# A minibinder against a Prevotellaceae maintenance system killer protein

The starting design is a 74-residue minibinder that has no well-defined position on its target, the maintenance system killer protein from Prevotellaceae. All structures here are computed, and every verdict on binding is a prediction from a modelled interface rather than a measurement.

Target sequence: MQSIHISTLRKILSSPEPIDIRLWTRSGEIQSWHRCISLKYNFYKGTRRMKLLDSNEIRQLRDVCIFEVNGIEVYM

Starting binder: MRILEAEVIVSKSDTYREFKQKVFKDLLIFLLDNLDNKISDEEALSIISEVASSGSVRRKVKDSEVRAKVIIVD

In silico complex, binder last:
Amino acid sequence: MQSIHISTLRKILSSPEPIDIRLWTRSGEIQSWHRCISLKYNFYKGTRRMKLLDSNEIRQLRDVCIFEVNGIEVYM
Amino acid sequence: MRILEAEVIVSKSDTYREFKQKVFKDLLIFLLDNLDNKISDEEALSIISEVASSGSVRRKVKDSEVRAKVIIVD
Repeated sequence: MQSIHISTLRKILSSPEPIDIRLWTRSGEIQSWHRCISLKYNFYKGTRRMKLLDSNEIRQLRDVCIFEVNGIEVYM
Repeated sequence: MRILEAEVIVSKSDTYREFKQKVFKDLLIFLLDNLDNKISDEEALSIISEVASSGSVRRKVKDSEVRAKVIIVD
């Protein structure tokens, strides 16, 4: 079973290549976001703005809530 | 000063991986729900790691004190 460290996740987020992620929401639910790219990181709030390419939706997350990238588990 | 208390319930039958996932998920959501704009990712990870390794933590974050521990059940 493969896994990547959160520092590797942040390098992947710096790439313009679309990724699939799974994450925990503030309510404790799991969401799957497909074909998304990172647009901007807010250092004051610690949040990242993402664009879902299929819908053009803009969403925000904290990197630590991502537990899977392209089917690969994220660990700390 | 605000006291923020959390207990993470785990089972004796949990594998090490299941244990870490429960601790990480429950504490991350707790910390973000209570301290969203007051706690950095690094502080949150530090708190979670300490609970996962030592079973408990008592840590001051801004105007709050986080008290978290693991409770093992059958």

Each variant adds one mutation to the baseline, the best design so far, and is compared with it.

## The second helix and the loop before it

L45F, in the binder's second helix, reduces predicted binding. Neither the leucine nor the phenylalanine version docks convincingly, so there are no contacts to explain the difference. Leu45 stays.

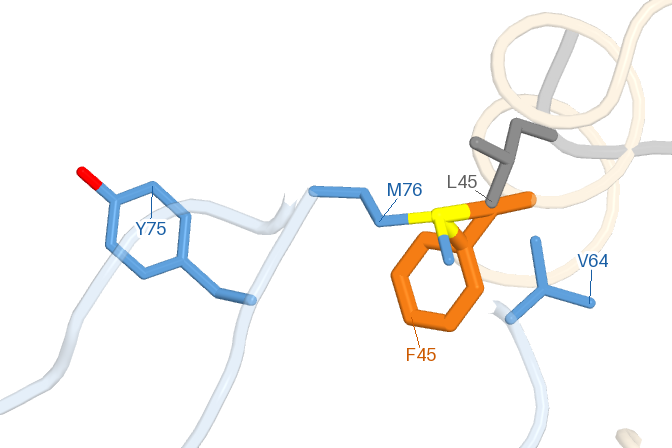
L45F near target Val64, Tyr75 and Met76, with the old side chain in gray, the new one in orange and target residues in blue. Each close-up shows one of several predicted models, with close polar atoms joined by dashes; a bond that most other predictions lack is treated as absent in the text.

N37D, in the loop between the helices, gives a predicted gain and joins the baseline. The binder now takes a defined position, with Asp37 resting against target Lys45. A carboxylate may suit that positive neighbour better than a neutral amide does, although no salt bridge appears.

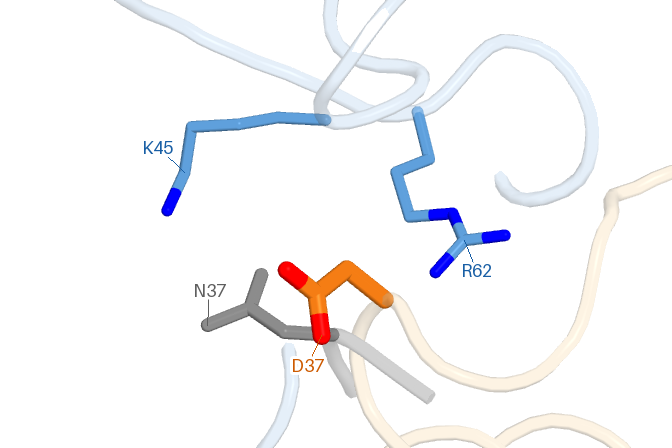
N37D with target Lys45 and Arg62.

## The helical faces opposite target Gly28, Arg62 and Val64

L28F, in the first helix, causes a large predicted loss. Leu28 lies against target Val64 and Cys65, and with phenylalanine the binder can no longer be placed reliably. The rigid ring is probably too bulky for that space.

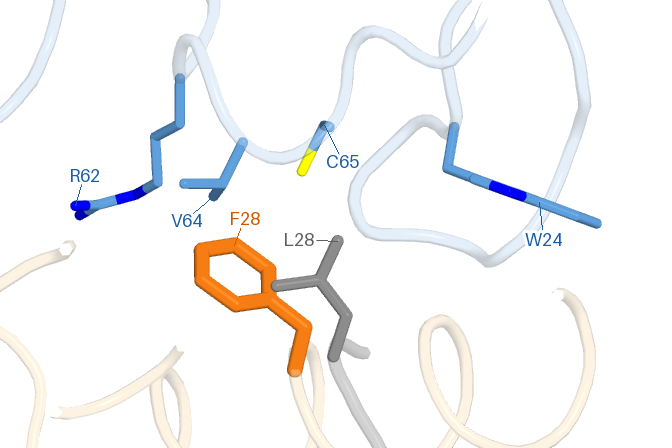
L28F among target Trp24, Arg62, Val64 and Cys65.

One residue along, I29E has a strongly negative predicted effect. Ile29 covers target Gly28, whereas the glutamate variant finds no settled position. Glycine offers mostly backbone, which may take a nonpolar cover more readily than an unpaired negative charge.

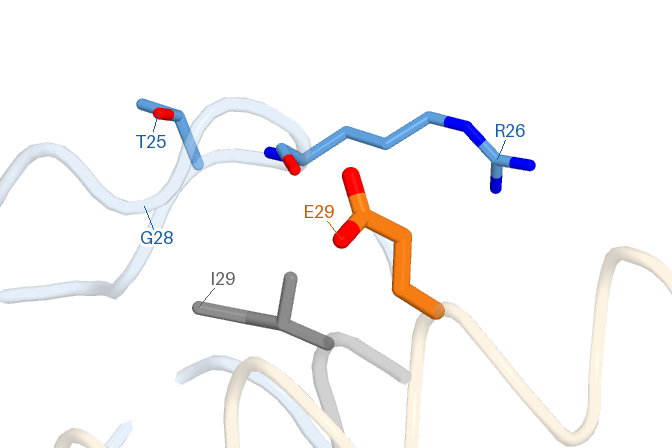
I29E beside target Thr25, Arg26 and Gly28.

With D41K, in the second helix, predicted binding is sharply reduced. Asp41 forms salt bridges with target Arg10 and Arg62 and touches Val64, despite the like charge of target Asp63 nearby. Lysine leaves the docking uncertain, presumably because facing those arginines with a positive charge outweighs any attraction to Asp63.

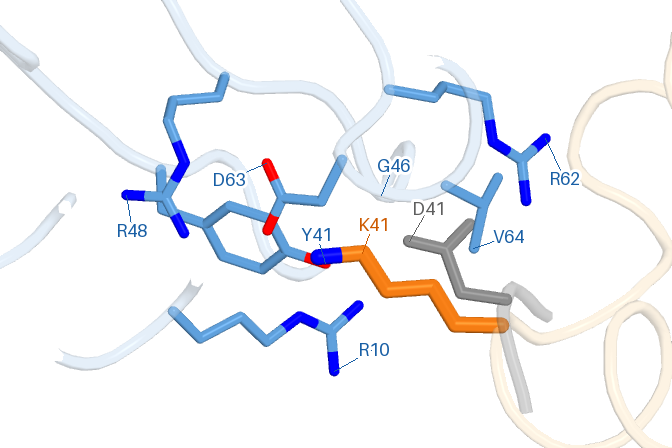
D41K laid onto the baseline's pose, with target residues including Arg10, Arg62, Asp63 and Val64.

L32M, late in the first helix, brings a large predicted loss. Leu32 leans on target Arg26 and Arg62, and its backbone hydrogen-bonds to Arg26. Methionine is also hydrophobic, yet yields no dependable complex. A compact, branched side chain may fit against the arginines better than a flexible one.

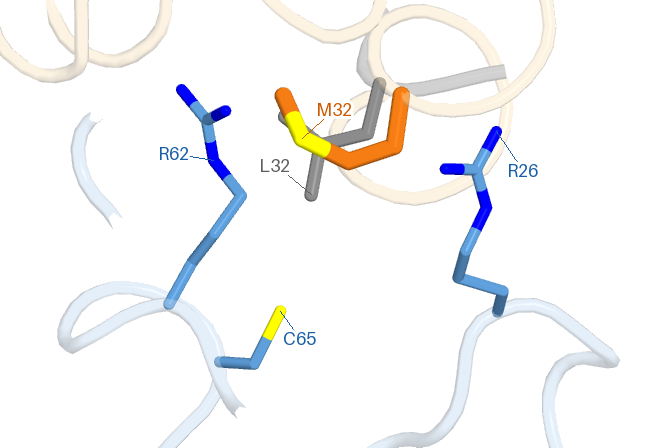
L32M with target Arg26, Arg62 and Cys65.

F24Y, in the first helix, greatly improves predicted binding and is carried forward. Phe24 sits against target Trp24 and Met76. Tyrosine keeps these contacts and adds a hydrogen bond to the backbone of target Val64. Since the side chains differ only by a hydroxyl, that bond is the likely source of the gain, fixing the orientation of a ring that already fits.

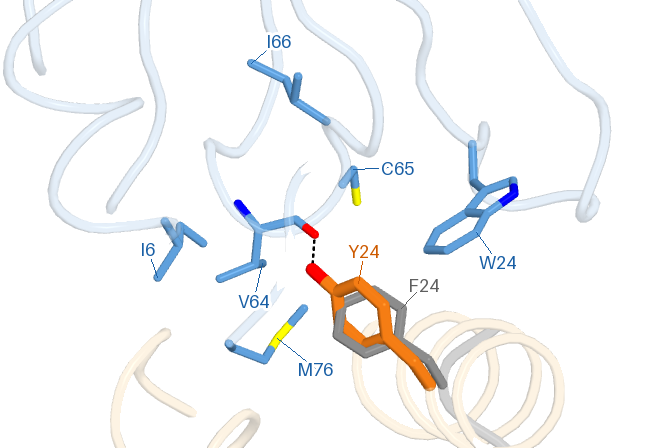
F24Y with target residues including Trp24, Val64 and Met76.

## Around target Arg62

The predicted effect of I39Q, in the connecting loop, is strongly negative. Ile39 hydrogen-bonds through its backbone to target Arg62, and the glutamine variant has no clear placement. Glutamine has the same backbone groups, so the contact alone does not explain this. Isoleucine may help hold the loop in shape.

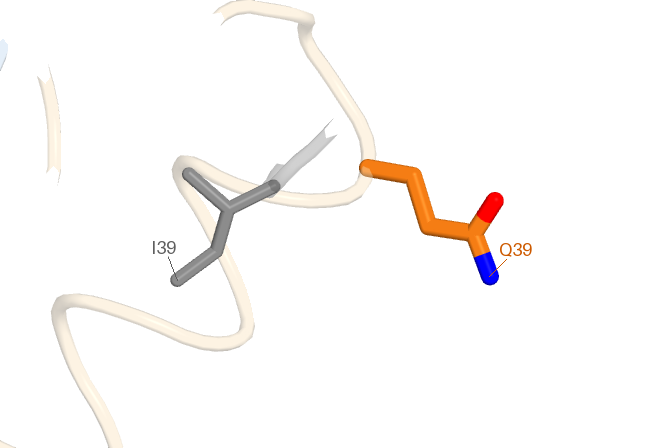
I39Q laid onto the baseline's pose, with no target residue close enough to be drawn.

D41F, in the second helix, produces a large predicted loss. Phenylalanine cannot replace the aspartate's salt bridges to target Arg10 and Arg62, and the binding mode becomes uncertain. Taken with the lysine variant, this suggests that the site calls for negative charge.

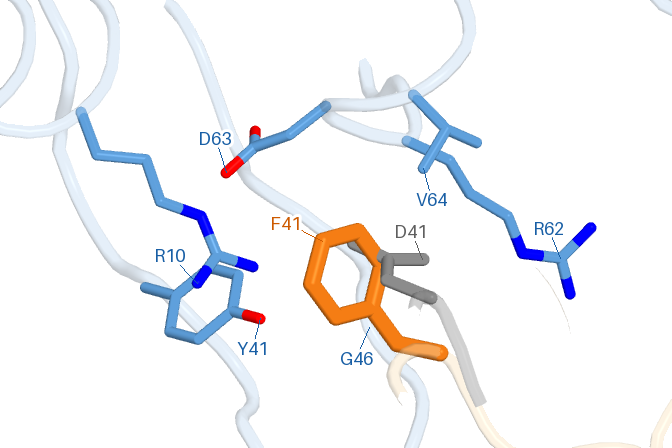
D41F with target residues including Arg10, Tyr41, Arg62 and Asp63.

Predicted binding falls steeply with L32Q, in the first helix. Leucine's contacts with target Arg26 and Arg62 give way to an ill-defined complex. Methionine and glutamine differ in polarity, but both reach farther than leucine, so shape may matter here as much as hydrophobicity.

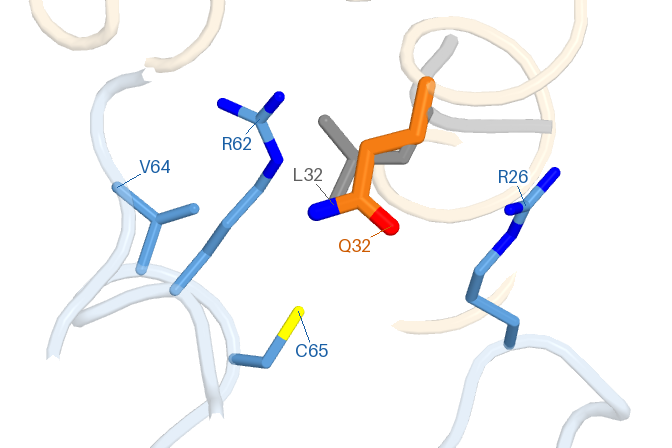
L32Q near target Arg26, Arg62, Val64 and Cys65.

## The first helix, across target Trp24 and its neighbours

I29K has a negative predicted effect. The binder stays docked, trading isoleucine's contact with target Gly28 for a hydrogen bond from lysine to the backbone of target Arg26. That bond apparently does not repay the lost packing and the cost of drawing a charged group partly out of water.

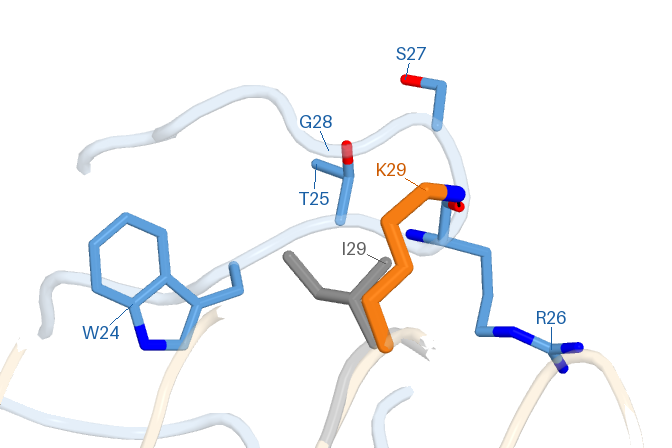
I29K alongside the target segment from Trp24 to Gly28.

L28F, now on the baseline containing Tyr24, again gives a large predicted loss. Here Leu28 touches target Trp24 as well as Val64 and Cys65, and phenylalanine once more unsettles the docking. The change at binder position 24 seems to have made no room for a ring one helical turn away.

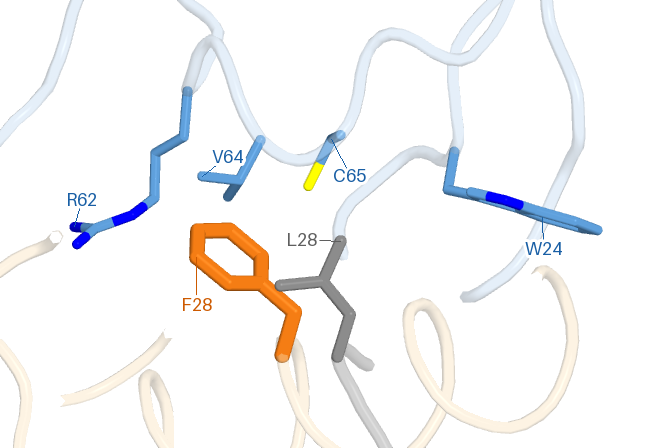
L28F in the Tyr24 binder, with target Trp24, Arg62, Val64 and Cys65.

Q21R improves predicted binding and becomes part of the baseline. Gln21 hydrogen-bonds to target Glu73. Arginine lies along that glutamate and forms a salt bridge with it, while also touching target Trp24 and hydrogen-bonding to the backbone of target Val74. Its positive charge and longer reach plausibly both contribute.

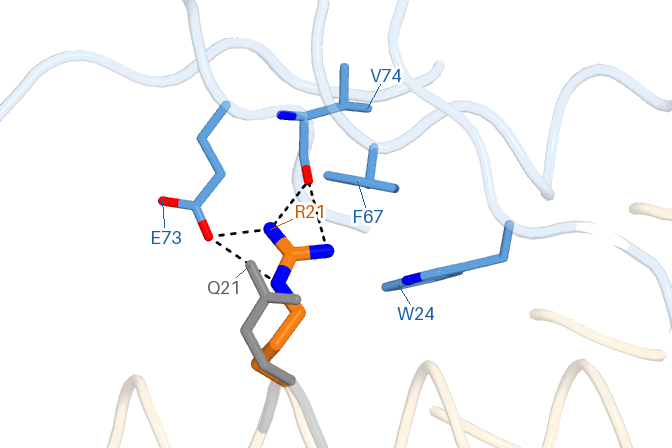
Q21R with target Trp24, Phe67, Glu73 and Val74.

The reversion Y24F greatly reduces predicted binding, so tyrosine stays. Phenylalanine still meets target Met76 but loses the hydrogen bond to Val64 and the contact with Trp24. Binder Leu28 also parts from target Trp24, which suggests that the hydroxyl helps seat this whole stretch of helix.

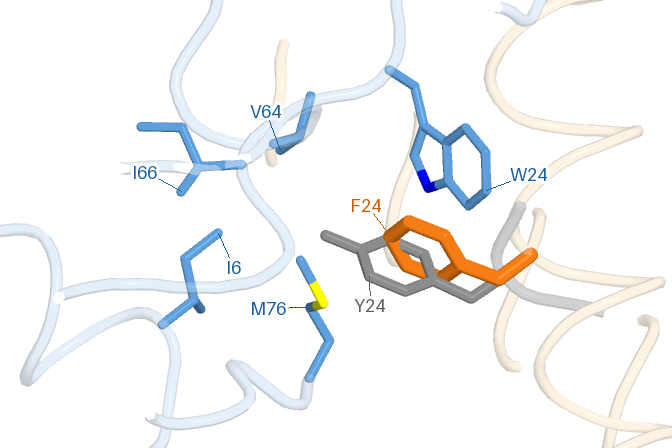
Y24F with target Ile6, Trp24, Val64, Ile66 and Met76.

I29T results in a predicted loss. Threonine, branched near the backbone like isoleucine, still touches target Gly28, but binder Leu32 loses its packing against target Arg26. The smaller, more polar residue may let the helix shift. Isoleucine thus fares better than acidic, basic and neutral polar replacements.

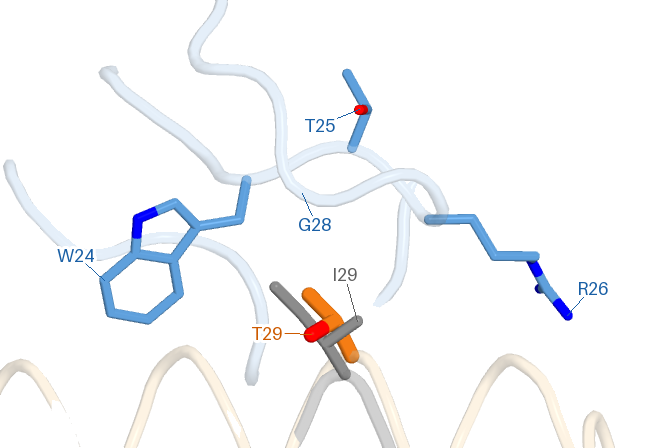
I29T beside target Trp24, Thr25, Arg26 and Gly28.

For L28Y, the predicted effect is strongly negative. Leucine nestles among target Trp24, Val64 and Cys65, while tyrosine leaves the binder without a credible position. As phenylalanine behaves the same way, the ring's bulk is a likelier cause than the hydroxyl.

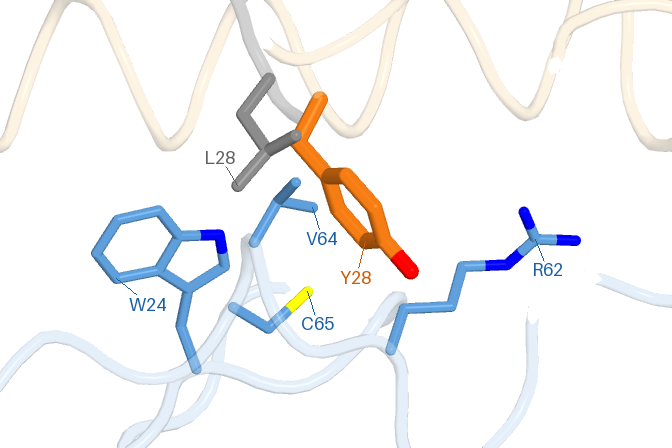
L28Y among target Trp24, Arg62, Val64 and Cys65.

## Beside target Arg26 and Met76

D33N, near the end of the first helix, has a positive predicted effect and is kept. Asp33 only grazes target Arg26, despite their opposite charges. Asparagine settles against that residue and hydrogen-bonds to its backbone. An amide can donate a hydrogen bond to a backbone carbonyl, which a carboxylate cannot, and this may account for the preference.

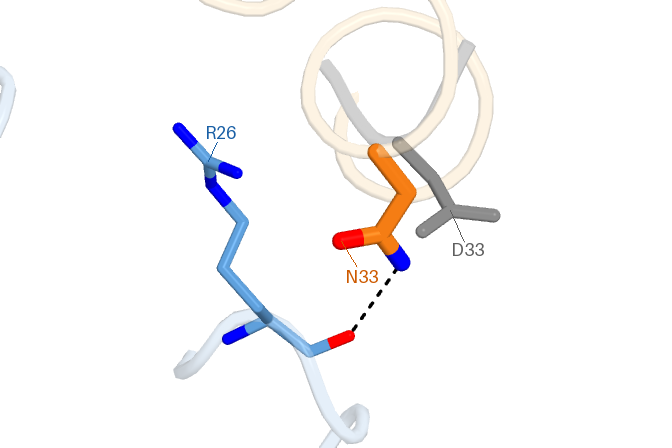
D33N next to target Arg26.

I48W, in the second helix, leads to a large predicted loss. Both side chains touch target Met76, but with tryptophan, binder Tyr24 and Leu28 lose contact with target Trp24, and binder Lys25 loses its hydrogen bond to the backbone of target Gly28. The large indole probably acts as a wedge, displacing the first helix.

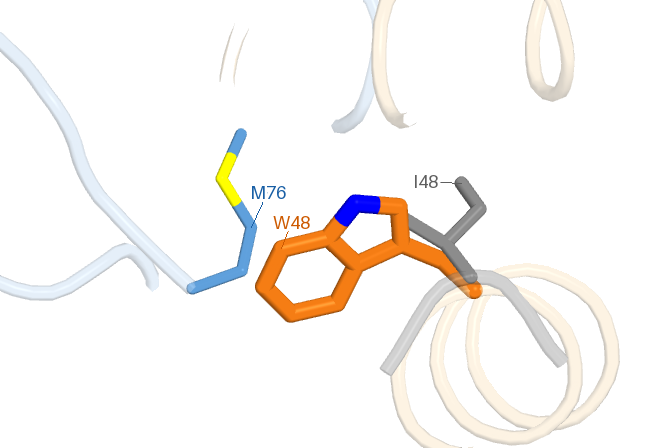
I48W next to target Met76.

## The whole interface

The best design combines N37D, F24Y, Q21R and D33N. Its predicted binding is greatly improved over the start, and its modelled interface is well defined.

Final binder: MRILEAEVIVSKSDTYREFKRKVYKDLLIFLLNNLDDKISDEEALSIISEVASSGSVRRKVKDSEVRAKVIIVD

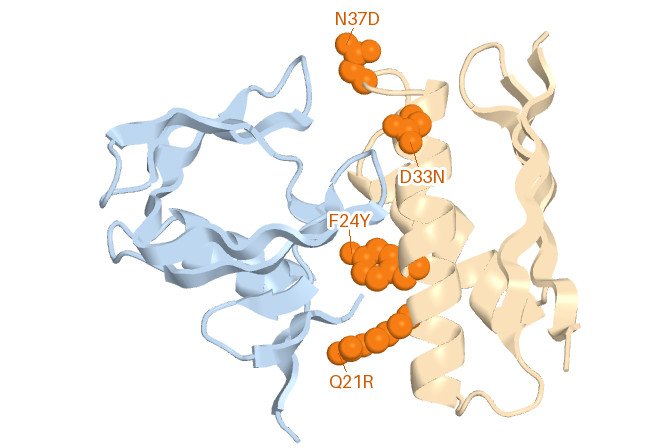
The final complex, with the target in pale blue, the binder in pale orange and the side chains that differ from the start as orange spheres.

The predictions favor a closely fitted hydrophobic centre over target Trp24, Val64, Cys65 and Met76. On the binder, that means tyrosine at 24 for both its ring and its hydrogen bond, leucine at 28 and isoleucine at 48. Leu45 extends this patch to target Ile6. Farther along the first helix, Ile29 covers target Gly28, Leu32 meets target Arg26 and Arg62, and Lys25 and Asn33 supply hydrogen bonds to the target's backbone.

Around that centre, the models favor complementary charge. Binder Arg17 and Arg21 pair with target Glu73. On the target's basic side, binder Asp41 bridges to Arg10 and Arg62, Glu42 pairs with Arg10, Asp36 pairs with Arg26, and Asp37 rests on Lys45. The loop also offers its backbone to target Arg62 at positions 36 and 39. Binder positions 17, 25, 36 and 42 are never varied, so their roles rest on modelled contacts alone.

The predictions argue against aromatic bulk at 28, 45 or 48, polar replacements for Ile29 or Ile39, longer flexible chains at 32, and removing either the charge of Asp41 or the hydroxyl of Tyr24. They favor polar groups that reach the target's backbone or an opposite charge while leaving the central packing intact.